# Nanobody substitutions against a Streptomyces termitum isomerase

The target was an isomerase from Streptomyces termitum, or possibly one domain of it. Its site was a helical surface rich in alanine and leucine, with a few charged side chains.

Target sequence: MPQIAVDHSAPLDRRGFALALHALLAEATGVPAAACTTRFRRVEEAFTGTGTAERAVAHVDIVLRYGRHDDAKRRISKAVLALLRGHLAPPGDARLSVEIRDFENSYVEG

Starting nanobody (VHH): DVQLQASGGGSVQAGGSLRLSCVASQNSSTIVMWGWYRQVPGSQRERVALIAGMTIFYAGSVEGRFTISRDNAKNSIYLQMNNLKPEDSAVYYCRAFYGRWYWGQGTQVTVSS

The two are predicted to dock like this:
Amino acid sequence: MPQIAVDHSAPLDRRGFALALHALLAEATGVPAAACTTRFRRVEEAFTGTGTAERAVAHVDIVLRYGRHDDAKRRISKAVLALLRGHLAPPGDARLSVEIRDFENSYVEG
Amino acid sequence: DVQLQASGGGSVQAGGSLRLSCVASQNSSTIVMWGWYRQVPGSQRERVALIAGMTIFYAGSVEGRFTISRDNAKNSIYLQMNNLKPEDSAVYYCRAFYGRWYWGQGTQVTVSS
Repeated sequence: MPQIAVDHSAPLDRRGFALALHALLAEATGVPAAACTTRFRRVEEAFTGTGTAERAVAHVDIVLRYGRHDDAKRRISKAVLALLRGHLAPPGDARLSVEIRDFENSYVEG
Repeated sequence: DVQLQASGGGSVQAGGSLRLSCVASQNSSTIVMWGWYRQVPGSQRERVALIAGMTIFYAGSVEGRFTISRDNAKNSIYLQMNNLKPEDSAVYYCRAFYGRWYWGQGTQVTVSS
């Protein structure tokens, strides 16, 4: 049930990252890795800073059921950020970010 | 495949210390998560400590007493266990993630009162 979206222009080992991410979330949240879904979306164009820098980007948006303190979510986000950096293929200078949000009460899956 | 060799178990009196070591068969810098689990007979294995990047997760029952560390030059992680209690007695397992999870063989820790 964790829903993950990855927006990136940085080259990324997608499968390797998704497997490691799902394993990490299972350890950190107790939700089975099999319940995680990660979608990858290619960023066609990104502008950062003053708009003159052409720096690759990758952003991971993770949505989980509510009930965790911000400190717990921050610790998980830091671990995910490290995984993301380790799965850049090739390694490089990219602007990376991770956020964890809670599902709204309207969330349903089929 | 990753092969993991754990060592450093033994018997100590309550209040004592032990240091567990786990060596990986491959360059440990490629291991993305690495840690220690323990099992008491009749129970499920529980996470004791796990390194994921620069973030460390500890079980609440060991926080402040146990310290996990990683030395990539030696392809090793360690678990420094201080102020040991009888309830820390268990088989301790090293576990690493590289594409999938790998387990090492257990090392027995026995803490007597």

Numbering runs sequentially along each chain and follows no antibody scheme. The nanobody initially met target residues within Leu19–Ala28 and Arg75–Leu83, using its three CDR loops and two framework residues. Every structure and outcome here came from computational prediction, with nothing measured in an assay.

1. The model said Gly53→Tyr with Met54→Phe weakened the interface relative to the start. In CDR2, Gly53 and Met54 had only grazed target Ala82. Tyr53 rested against target Ala82 and Leu83, while Phe54 made no lasting contact. The added packing did not explain the decline, and the starting design remained the running best.

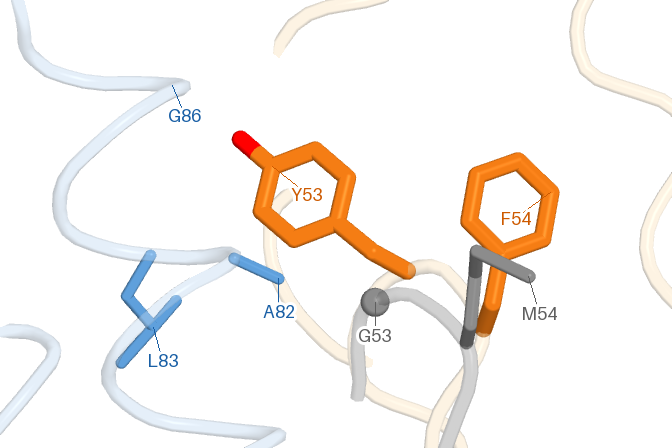
Gly53→Tyr and Met54→Phe by target Ala82, Leu83 and Gly86, with old side chains gray, new ones orange and target residues blue. Throughout, dashed lines are the polar contacts of just the one model drawn; the discussion ignores those that don't recur across predictions.

2. Phe57→Val with Phe97→Tyr was annotated as a much worse predicted binder. Phe57 in CDR2 had covered target Leu24, Ala28 and Ala79, and Phe97 in CDR3 had covered Leu19, Ala20 and Ala23. The candidate could not be placed reliably. Losing one ring or adding a hydroxyl to the other could each have suited these nonpolar patches poorly.

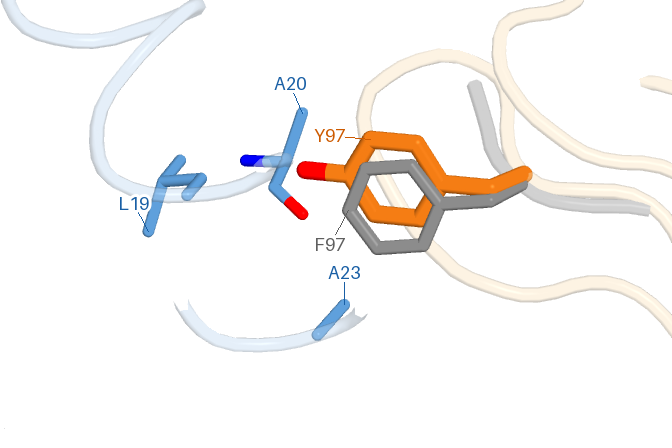
Phe97→Tyr, overlaid on the earlier design's pose, with target Leu19, Ala20 and Ala23.

3. Per the model, binding after Phe97→Asn moved sharply downward relative to the running best. No dependable pose remained. Asparagine is small and polar, and probably could not replace the ring's hydrophobic contact with target Leu19, Ala20 and Ala23.

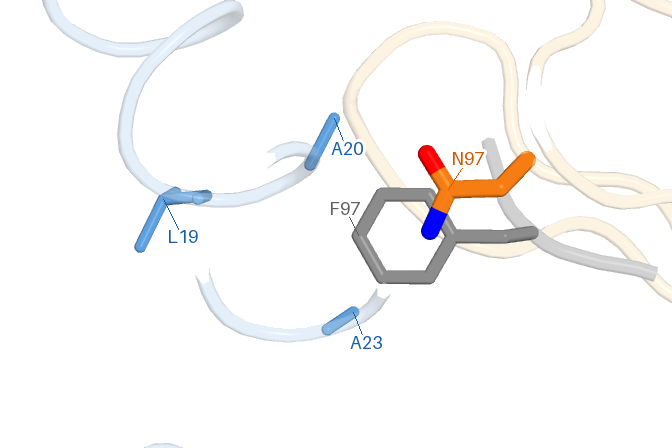
Phe97→Asn beside target Leu19, Ala20 and Ala23.

4. Checked in silico, Arg95→Lys with Phe97→Leu looked like a major downgrade. Arg95 in CDR3 had formed a salt bridge with target Glu27, but this candidate's placement was uncertain. Lysine kept the charge without arginine's forked hydrogen-bonding group, and leucine offered target Leu19, Ala20 and Ala23 no flat ring. Either difference may have mattered.

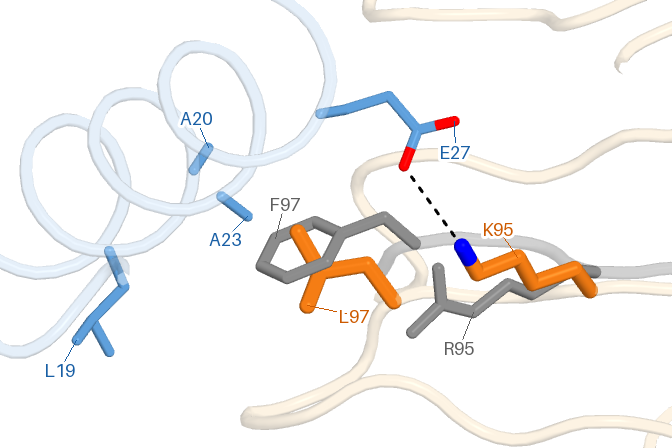
Arg95→Lys and Phe97→Leu with target Leu19, Ala20, Ala23 and Glu27.

5. The model said Leu50→Ile greatly weakened the interface. Leu50 in CDR2 had lain against target Glu27, and its isomer gave no trustworthy pose. Since size and hydrophobicity hardly changed, the likely cause was shape: isoleucine branches closer to the backbone.

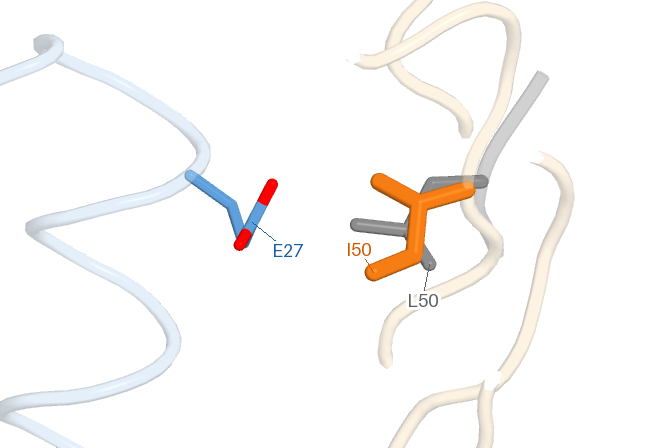
Leu50→Ile next to target Glu27.

6. Met33→Leu, Thr55→Ser and Phe97→Asn together were predicted to make a much worse binder. Met33 in CDR1 had touched target Ala23 and Leu24, and Thr55 in CDR2 had touched Arg75 and Ala79. No clear binding arrangement emerged. Phe97→Asn had already done this alone, so little could be learned about its companions.

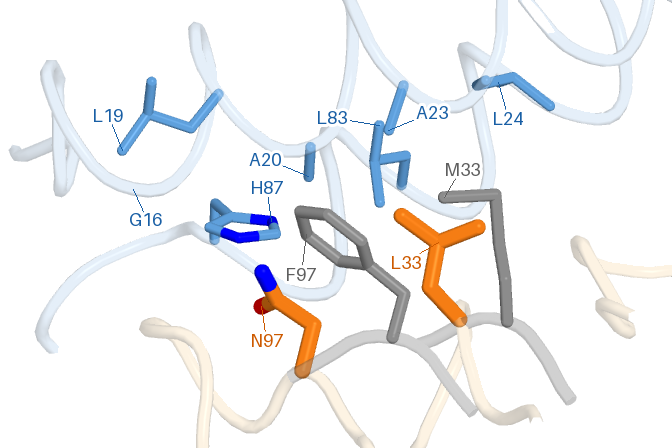
Met33→Leu and Phe97→Asn among target residues including Leu19, Ala20, Ala23, Leu24 and Leu83.

7. Per the model, binding after Phe97→Val fell far below the running best. The nanobody lacked a reliable position on the target. Valine is nonpolar but short, which suggested that covering target Leu19, Ala20 and Ala23 took reach and breadth as well as hydrophobicity.

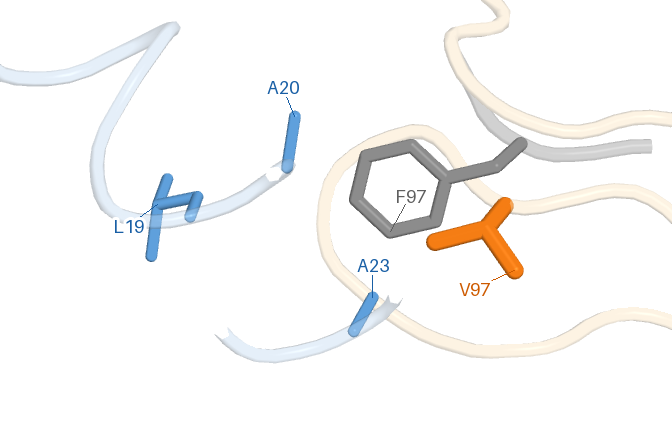
Phe97→Val with target Leu19, Ala20 and Ala23.

8. Checked in silico, Met33→Asp, Thr55→Val and Arg95→Thr looked like a severe downgrade. The pose was too uncertain to read contacts from. Aspartate brought charge to a position that had faced nonpolar target Ala23 and Leu24, and threonine could not keep the salt bridge to Glu27. Both were plausible costs, while the valine's share was unknown.

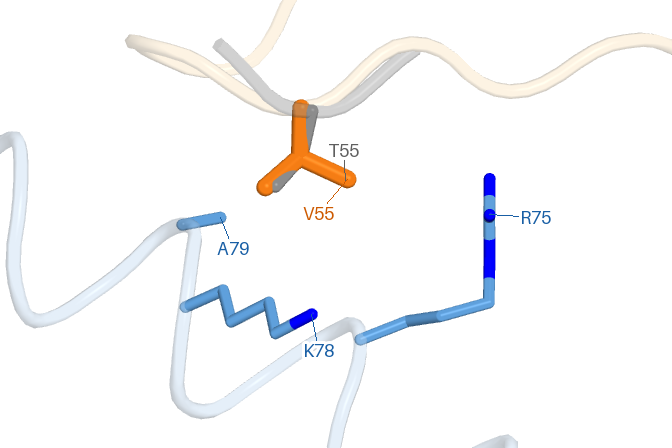
Thr55→Val, superimposed on the earlier design's pose, with target Arg75, Lys78 and Ala79.

9. The model said Thr55→Gln with Phe57→Leu left the interface much weaker. It found no convincing placement. Leucine may have underfilled the ring's space over target Leu24, Ala28 and Ala79, or the longer, polar glutamine may have fitted badly by Arg75 and Ala79.

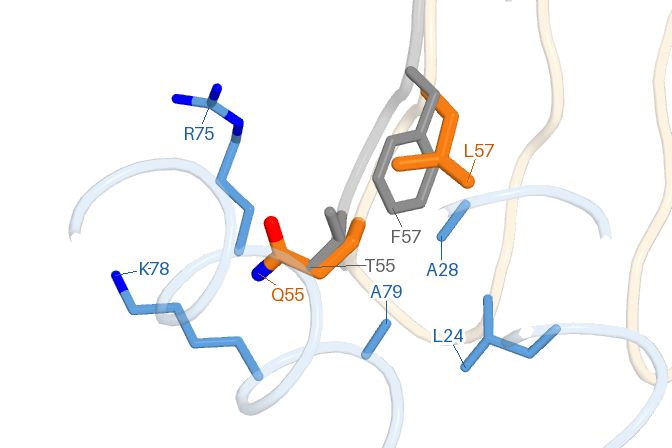
Thr55→Gln and Phe57→Leu with target Leu24, Ala28, Arg75, Lys78 and Ala79.

10. Met33→Ile with Thr55→Val was marked as a far worse predicted binder. Yet Ile33 kept methionine's contacts with target Ala23 and Leu24, and Val55 added target Lys78 to threonine's Arg75 and Ala79. These contacts did not account for the drop. The starting design was still the running best.

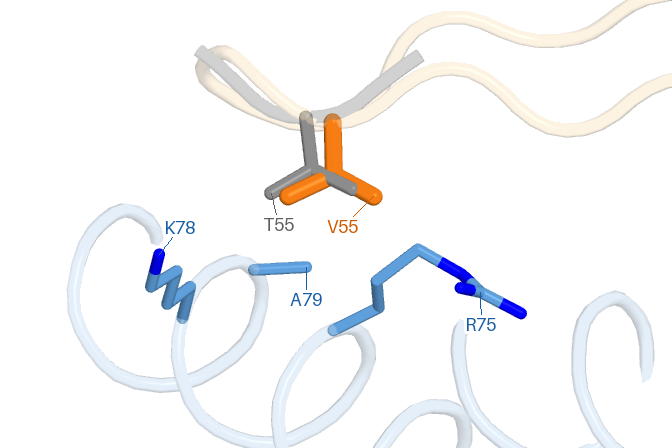
Thr55→Val beside target Arg75, Lys78 and Ala79.

11. Per the model, binding after Ala52→Val moved upward. Ala52 in CDR2 had scarcely reached target Leu24 and Ala79, whereas valine sat against both and against Leu83. Binder Phe57 also gained contact with target Ile76. The two extra methyl groups probably filled spare room on this hydrophobic surface. Val52 was carried forward in the new running best.

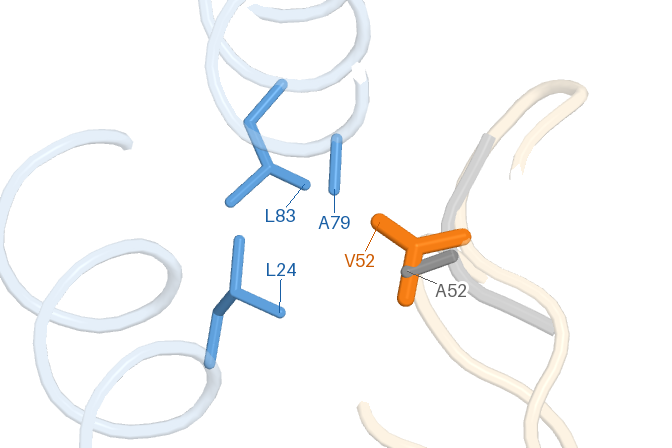
Ala52→Val with target Leu24, Ala79 and Leu83.

12. Checked in silico against the Val52 design, Met33→Leu, Phe97→Tyr and Gly99→Ala looked like a large downgrade. Met33 had by now reached target Ala20, Ala23 and Leu24, of which leucine kept only Leu24. Tyr97 held target Ala20 and Ala23 but lost Leu19, and Ala99 in CDR3 lost glycine's faint touch on that same leucine. Binder Val52 also parted from target Leu83. This thinner packing probably explained the decline, though no single substitution could be blamed.

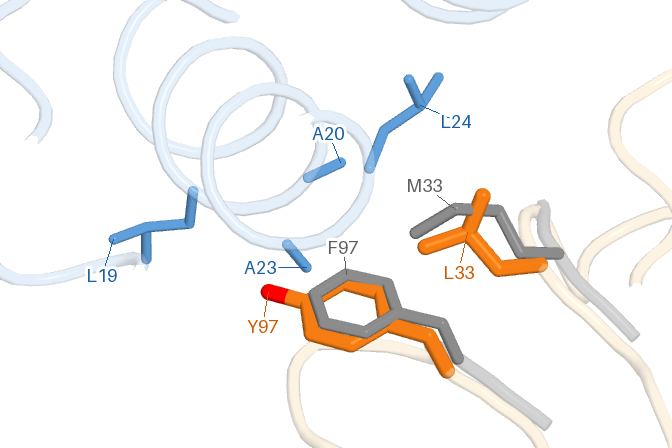
Met33→Leu and Phe97→Tyr with target Leu19, Ala20, Ala23 and Leu24.

13. The model said Gly53→Ser, Phe57→Tyr and Gly99→Pro severely weakened the interface. Phe57 had nestled against target Leu24, Arg75, Ile76 and Ala79, while the glycines had brushed Ala82 and Leu19. The candidate had no secure pose. A hydroxyl may have been hard to bury there, or replacing the glycines may have restricted the loops.

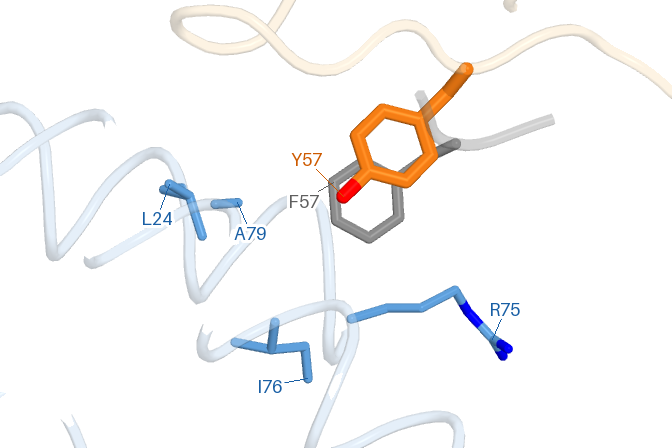
Phe57→Tyr among target Leu24, Arg75, Ile76 and Ala79.

14. Ile56→Thr, Phe57→Glu and Phe97→Thr were expected, from the computation, to give a much poorer binder. No credible pose showed whether the backbone hydrogen bond from Ile56 in CDR2 to target Arg75 survived. Trading both rings for charged or polar side chains probably left their largely hydrophobic patches without suitable partners.

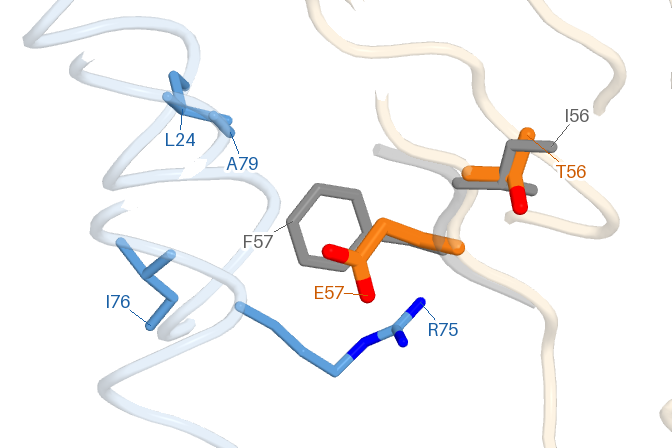
Ile56→Thr and Phe57→Glu, overlaid on the earlier design's pose, with target Leu24, Arg75, Ile76 and Ala79.

15. Per the model, binding after Val32→Leu with Ile56→Gln rose above the running best. In CDR1, the longer Leu32 kept valine's contact with target Leu83 and extended to Gly86. Gln56 retained the hydrogen bond to target Arg75, which used the binder's backbone. Binder Tyr37 lost its packing against target Glu27. Leucine's reach may have helped, but neither substitution was tested alone. Both were carried forward with Val52.

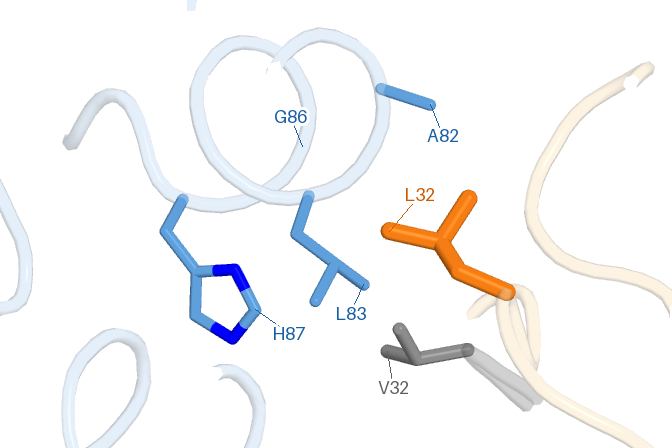
Val32→Leu near target Ala82, Leu83, Gly86 and His87.

16. Checked in silico, Met33→Ile, Trp34→Met and Thr55→Val looked like an upgrade, and all were kept. Ile33 held target Ala20 and Leu24 and exchanged Ala23 for Leu83. Val55 held target Ala79 and exchanged Arg75 for Lys78, while binder Phe57 regained contact with target Leu24. Position 34 in CDR1 had no steady target contact before or after. Since Ile33 and Val55 had fared badly in candidate 10, their effect probably depended on Met34, the substitutions adopted in between, or both.

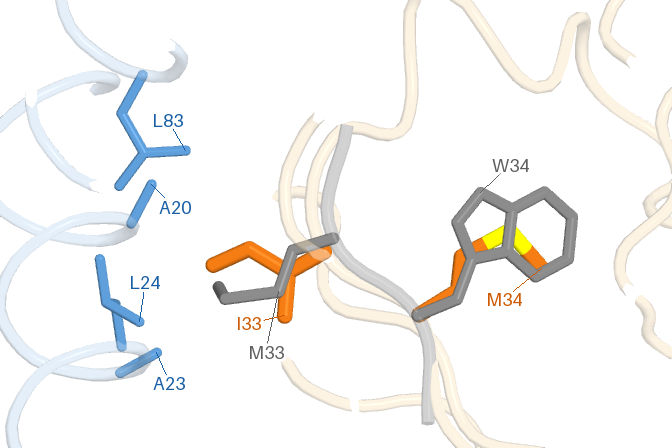
Met33→Ile and Trp34→Met with target Ala20, Ala23, Leu24 and Leu83.

Candidate 16 was the overall best, predicted to bind far better than the start, with a confidently modelled interface. It carried Val32→Leu, Met33→Ile, Trp34→Met, Ala52→Val, Thr55→Val and Ile56→Gln.

Final nanobody: DVQLQASGGGSVQAGGSLRLSCVASQNSSTILIMGWYRQVPGSQRERVALIVGMVQFYAGSVEGRFTISRDNAKNSIYLQMNNLKPEDSAVYYCRAFYGRWYWGQGTQVTVSS

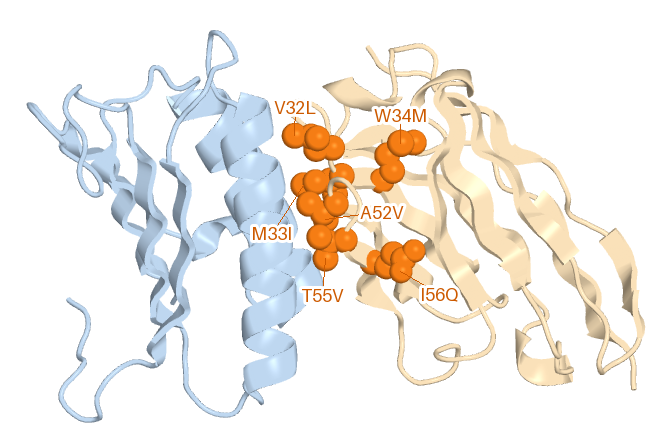
The whole final complex, with the target pale blue, the binder pale orange and side chains that differ from the start as orange spheres.

Against this target, the predictions favored closely fitted nonpolar side chains over the helices. Binder Phe97 covered target Leu19, Ala20 and Ala23, and binder Phe57 covered target Leu24, Arg75, Ile76 and Ala79. Every candidate that replaced either ring fared far worse, although only position 97 was changed alone. Valine at binder position 52, against target Leu24, Ala79 and Leu83, was the one isolated gain. The binder's aliphatic Leu32, Ile33 and Val55 extended the packing, but were favored only in combinations.

The favored designs also surrounded target Glu27. In the final model, binder Arg47 and Arg95 formed salt bridges to it, Tyr37 gave a hydrogen bond, and Leu50 and Trp101 lay against it. Binder position 56 bonded to target Arg75 through its backbone as either isoleucine or glutamine. The predictions argued against shrinking the phenylalanines or making them polar, against isoleucine at position 50 and, less directly, against replacing Arg95 or the glycines at 53 and 99.